Designing a minibinder against a bacterial DUF4180 domain

A loop tryptophan is the most distinctive residue of this site on a bacterial DUF4180 domain-containing protein. Around it lie a tyrosine, a helix rich in small and acidic residues, and the loop leaving that helix. All structures and binding effects here are computed, and none has been tested experimentally.

Target: MTGSAQHIAGHSVYILDSDGPAIGSERDATDLISEAAGTDAQMIAIPTARLDPSFLDLSTRMAGLFVEKLQTYGWRLAFLGDISDHLNRSGALTDWVREVNKGRSPWFVADRSELSAKLEAEG

Starting binder, 68 residues: MELRELLEEVKRKGSATEDERKRLRIYLRNYRLFRDHPEFGERAKELNPDIRPVDVEERIAEIEEILA

A model of the two together, with the target as the first chain:
Amino acid sequence: MTGSAQHIAGHSVYILDSDGPAIGSERDATDLISEAAGTDAQMIAIPTARLDPSFLDLSTRMAGLFVEKLQTYGWRLAFLGDISDHLNRSGALTDWVREVNKGRSPWFVADRSELSAKLEAEG
Amino acid sequence: MELRELLEEVKRKGSATEDERKRLRIYLRNYRLFRDHPEFGERAKELNPDIRPVDVEERIAEIEEILA
Repeated sequence: MTGSAQHIAGHSVYILDSDGPAIGSERDATDLISEAAGTDAQMIAIPTARLDPSFLDLSTRMAGLFVEKLQTYGWRLAFLGDISDHLNRSGALTDWVREVNKGRSPWFVADRSELSAKLEAEG
Repeated sequence: MELRELLEEVKRKGSATEDERKRLRIYLRNYRLFRDHPEFGERAKELNPDIRPVDVEERIAEIEEILA
């Protein structure tokens, strides 16, 4: 799994490459923690293109369990990309995304520019 | 700046700036995580075999001394 710590709006963010194996399992969360802990990043950003096709289907509990594990060990999460197809098919997902974006983690943003703007607005 | 470079710079100067202390606190948390959950450190070596082995307890003590 490949990514790098990058400086965004005064924060070190571990950003995963857009290309790579699907991500969504608890093992994947462990791998991300293991890699990010080698850097000074406290946020991990995951391109939505990397997500398992079922990740945003809330009935699978994949997203909830994944987010919970990262939060347990102290990392914030951002998902980067267009998820409008998923939002159009699920009111529950739409409601969840709206609520989590009001908090500190996880965040759903369209791209790095939106992530930067959201980080700047926070502090 | 990698942790080794950060530690060398702080030792050369004799003190850590507030920004450097903030970064060292993050690394301290991460090494404590590796101490308490060795599976993360073992997996990190598998994912990046170029990582040189380091004594986690020694690194923790070194950072704690700077932050004291």

Every replacement is made in the binder, and each design is compared with the running best.

Binder Y27, in helix 2, rests against target T39 and D40. Is Y27→S tolerated without loss of affinity? Prediction: no, affinity is lost. The complex cannot be modeled with confidence, perhaps because serine is too small to cover this loop.

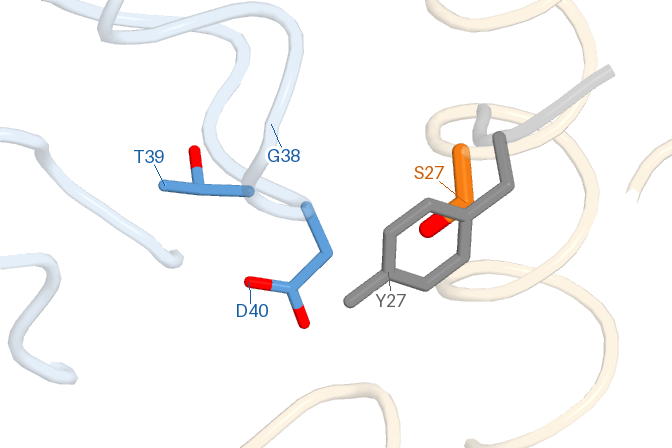
Y27→S near target G38, T39 and D40, with the old side chain gray, the new one orange and target residues blue. The close-ups each come from a single predicted structure, whose polar contacts are dashed; only those that persist from model to model count as bonds in the text.

Binder D50, in helix 4, makes no lasting target contact. Does the D50→E variant enhance binding? Prediction: yes, and it becomes the running best. E50 also stays clear of the target, so contacts do not explain the gain, though glutamate generally suits helices better.

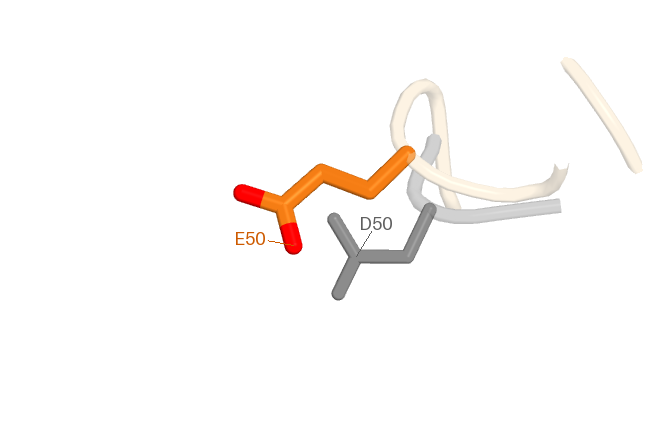
D50→E, with no target residue close enough to draw.

Neighboring I51 also lacks a steady target contact. Is I51→W harmful or helpful to the complex? Prediction: neither; it is roughly neutral and is not kept. Even the larger side chain finds no consistent partner.

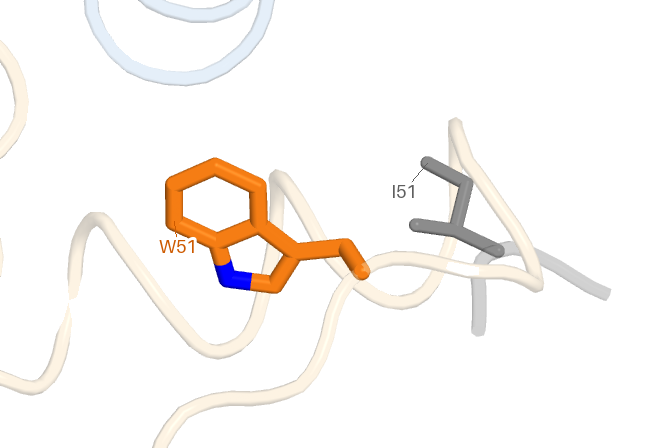
I51→W, with the old binder laid onto the new pose and no target residue nearby.

Binder R23, in helix 2, forms a salt bridge with target D40. Is R23→K tolerated without loss of affinity? Prediction: no, affinity falls. The bridge disappears and the binder shifts. Charge alone seems insufficient without arginine's reach and forked tip.

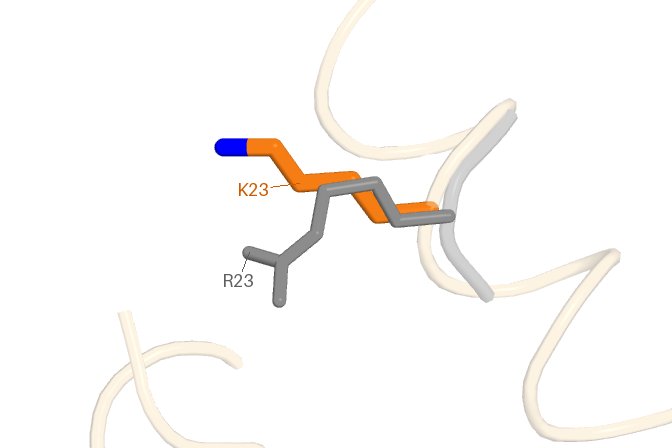
R23→K, with the old binder laid onto the new pose and no target residue nearby.

Binder I26 touches target D40 and Q42, Y27 touches T39 and D40, and L47 in helix 3 touches E35. Do I26→T, Y27→F and L47→F together enhance binding? Prediction: no, binding is about the same, and none is kept. All retain their partners; T26 adds a hydrogen bond to target Q42 and F47 reaches D31 and S34, while binder R43 loses its packing against S34. Gains and losses may cancel.

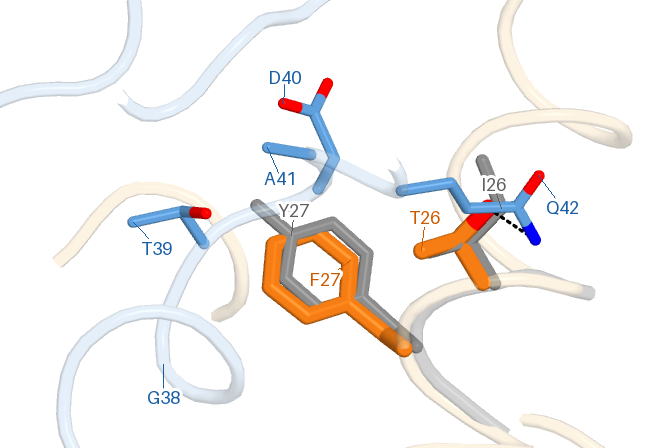
I26→T and Y27→F beside the target stretch from G38 to Q42.

Binder F40, in helix 3, nestles among target T30, I33, S34 and Y73, its backbone hydrogen-bonded to S34. Is F40→Y harmful or helpful? Prediction: very harmful. No reliable binding arrangement emerges, suggesting that this snug spot cannot accommodate a hydroxyl.

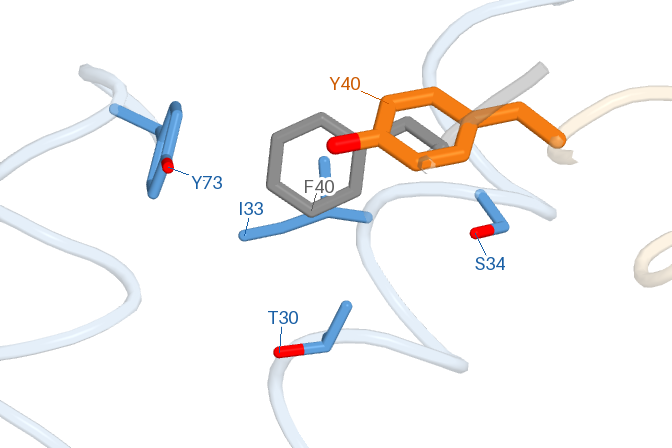
F40→Y among target T30, I33, S34 and Y73.

Binder A44, in helix 3, only grazes target S34. Is A44→S tolerated without loss of affinity? Prediction: no, affinity drops. The binder's placement becomes uncertain; serine's polarity or weaker helix preference may be responsible.

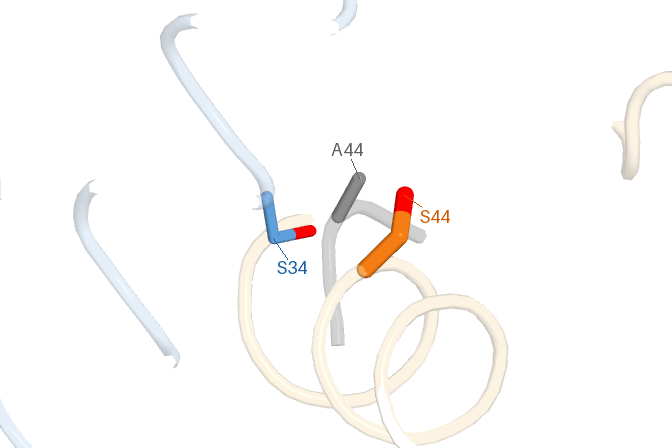
A44→S beside target S34.

Binder R43, in helix 3, lies against target D31 and S34 and forms a salt bridge with D31, but sits near the target's like-charged R27. Does R43→Q enhance binding? Prediction: no, it reduces binding. Q43 touches target T30 and hydrogen-bonds to S34, which apparently cannot make up for the lost bridge.

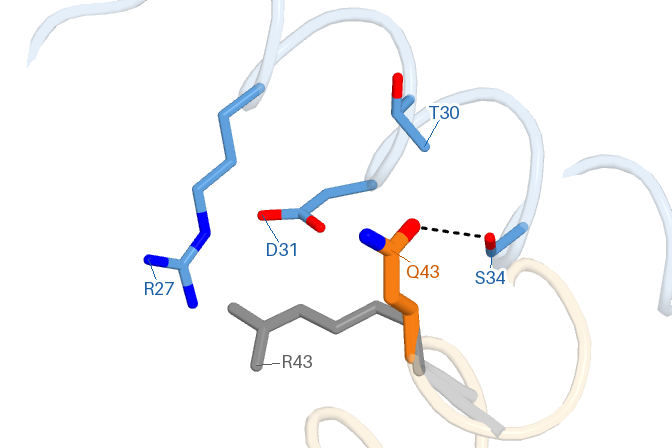
R43→Q near target R27, T30, D31 and S34.

Binder Y27 covers target T39 and D40, A44 brushes S34, and I51 has no steady partner. Are Y27→W, A44→I and I51→W together harmful or helpful? Prediction: helpful, and all three enter the running best. W27 extends to target G38 and I44 settles against S34, while W51 remains unengaged and binder N30 loses contact with target W75. Fuller packing may explain the gain, but no single replacement can be credited.

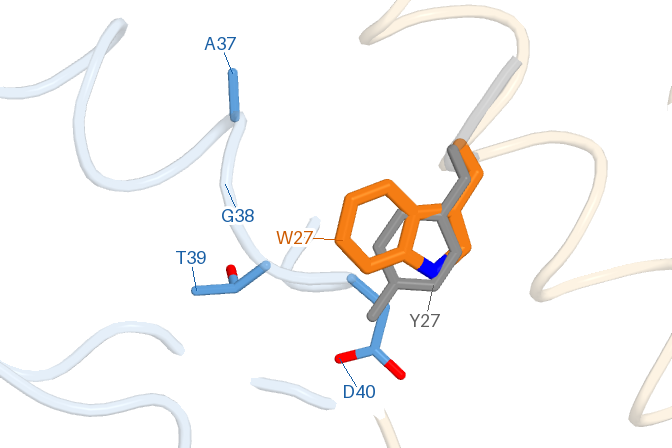
Y27→W beside target A37, G38, T39 and D40.

Binder W27 now spans target G38, T39 and D40. Is W27→F tolerated without loss of affinity? Prediction: no, much affinity is lost. F27 gives up G38, although binder N30 regains target W75. Coverage of G38 may matter in this particular binder.

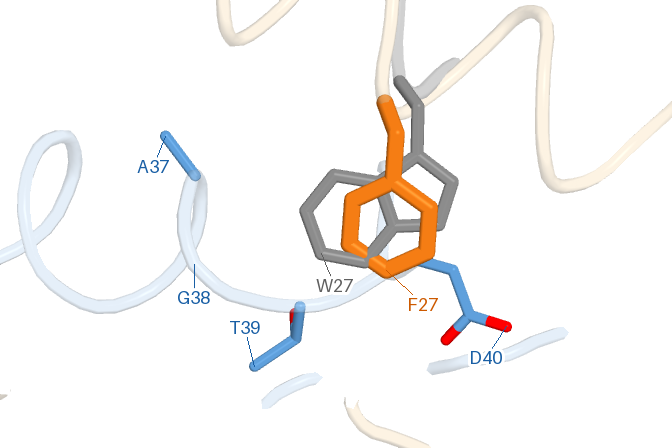
W27→F beside target A37, G38, T39 and D40.

Binder I26 meets target D40 and Q42, F34 in helix 2 covers A37, and F40 contacts T30, I33, S34 and Y73. Do I26→A, F34→Q and F40→M together enhance binding? Prediction: no, they greatly reduce it. The modeled complex becomes unreliable, plausibly through lost nonpolar packing, though the effects cannot be separated.

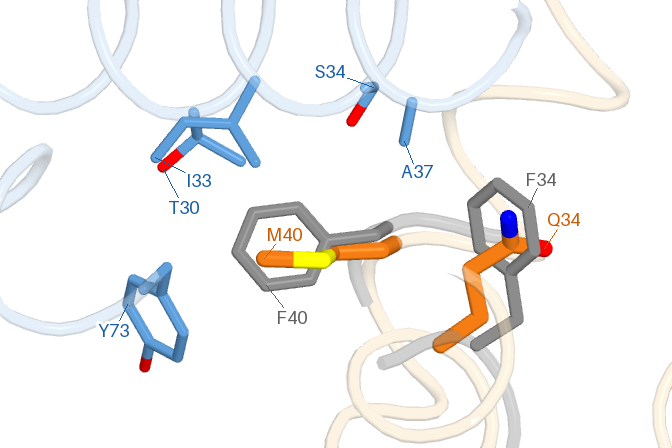
F40→M and F34→Q laid onto the earlier pose, near target T30, I33, S34, A37 and Y73.

Binder G41, in helix 3, has no consistent target contact. Is G41→I harmful or helpful? Prediction: harmful. I41 makes none either, so the contacts leave this loss unexplained.

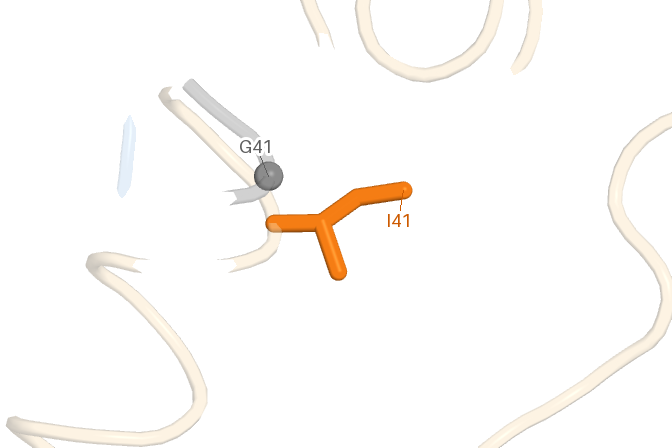
G41→I, with no target residue close enough to draw.

In the current binder, R43 still touches target S34 and pairs with D31. Is R43→Q tolerated here without loss of affinity? Prediction: no, affinity falls sharply. No dependable complex is obtained, again suggesting that the salt bridge matters.

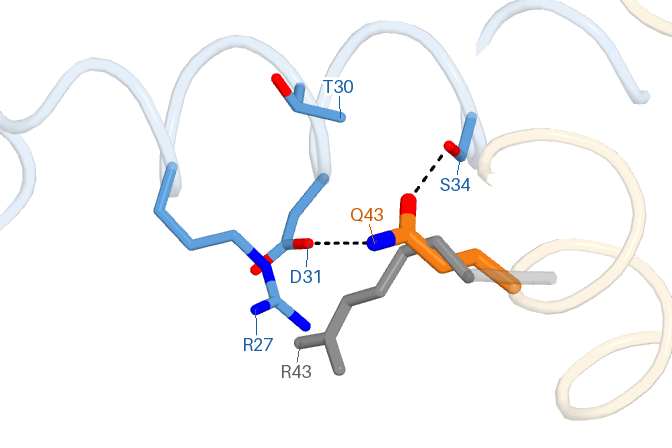
R43→Q near target R27, T30, D31 and S34.

Binder W27 covers target G38 to D40, while R29 in helix 2 leans on W75 and hydrogen-bonds to the G74 backbone. Do W27→F and R29→K together enhance binding? Prediction: no, they reduce it. F27 loses G38, and K29 loses the hydrogen bond and only skims Y73 and W75; binder N30 regains W75. Since W27→F alone is predicted to cost more, the loss cannot be pinned on lysine.

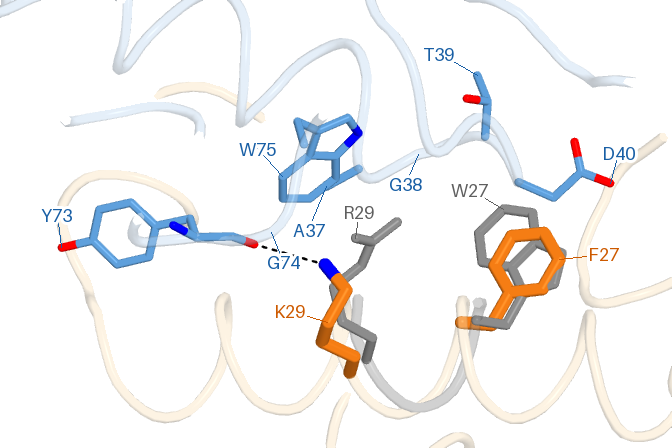
W27→F and R29→K near target A37 to D40 and Y73 to W75.

Binder Y31, in helix 2, has no steady target partner. Is Y31→M harmful or helpful? Prediction: helpful, giving a new running best. M31 has no partner either, and binder R43 and L47 lose their packing against target S34 and E35, respectively. The contacts do not account for the improvement.

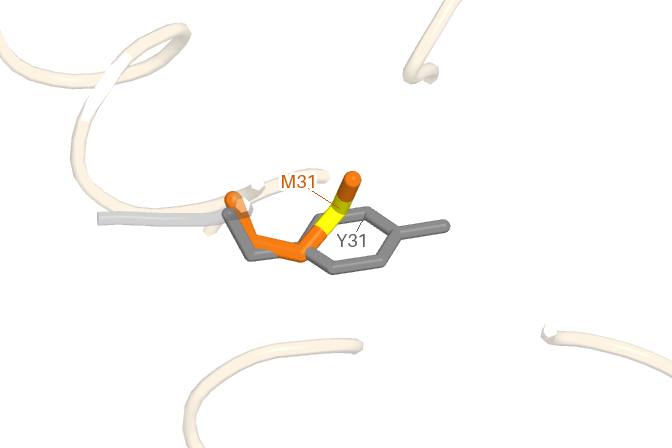
Y31→M, with no target residue close enough to draw.

The backbone of binder G41 now hydrogen-bonds to target S34, while P53 in helix 4 makes no lasting contact. Are G41→I and P53→G together tolerated without loss of affinity? Prediction: yes, and affinity even improves greatly, so both are kept. Neither new residue holds a target contact, but binder R43 regains S34, L47 regains E35, and W51 reaches target G38. Removing proline may let helix 4 settle closer, though that replacement is never isolated and G41→I now acts alongside M31.

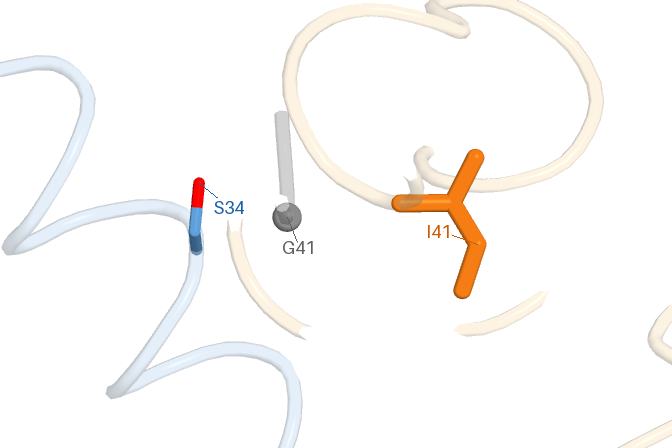
G41→I beside target S34.

Binder W27 still lies across target G38, T39 and D40. Does W27→F enhance binding in this setting? Prediction: no, binding is essentially unaltered, and W27 stays. F27 again loses G38, while binder E2 gains contact with target T39 and a hydrogen bond to the backbone of the like-charged D40. These contacts, or W51's reach to G38 in the running best, may make tryptophan less necessary.

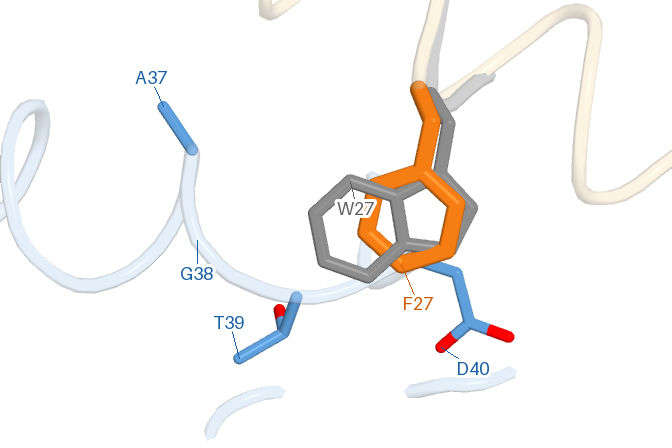
W27→F beside target A37, G38, T39 and D40.

The best design overall carries Y27→W, Y31→M, G41→I, A44→I, D50→E, I51→W and P53→G. Its interface is modeled confidently, and it is predicted to bind far better than the starting binder.

Final binder: MELRELLEEVKRKGSATEDERKRLRIWLRNMRLFRDHPEFIERIKELNPEWRGVDVEERIAEIEEILA

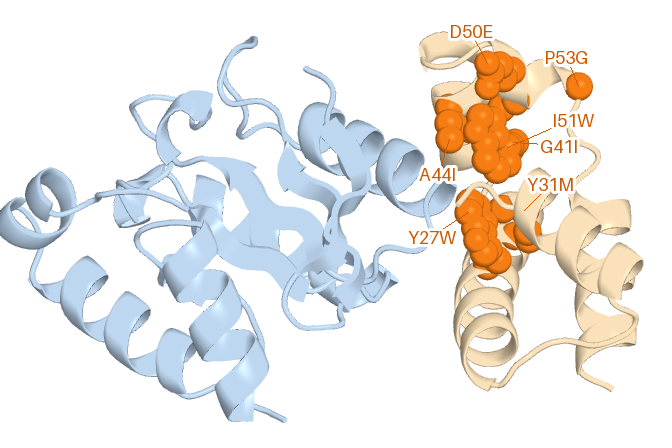
The final complex, with the target pale blue, the binder pale orange and side chains differing from the start as orange spheres.

The predictions favor binder arginines at 23 and 43, paired with target D40 and D31, and phenylalanine at 40 against target T30, I33, S34 and Y73. They favor an aromatic at binder position 27 over the target's G38 to D40 loop, with tryptophan the safest choice. Binder I44 and W51 add nonpolar cover at target S34 and G38, though their individual worth is unresolved.

The rest of the modeled interface uses binder R29 and N30 for hydrogen bonds to the target backbone, and I26, L33, F34, H37 and L47 for packing. The predictions disfavor serine at binder positions 27 and 44, tyrosine at 40, lysine at 23 and glutamine at 43. They also favor exploring positions outside the interface and judging replacements in context, since the same one can fare differently as the binder changes.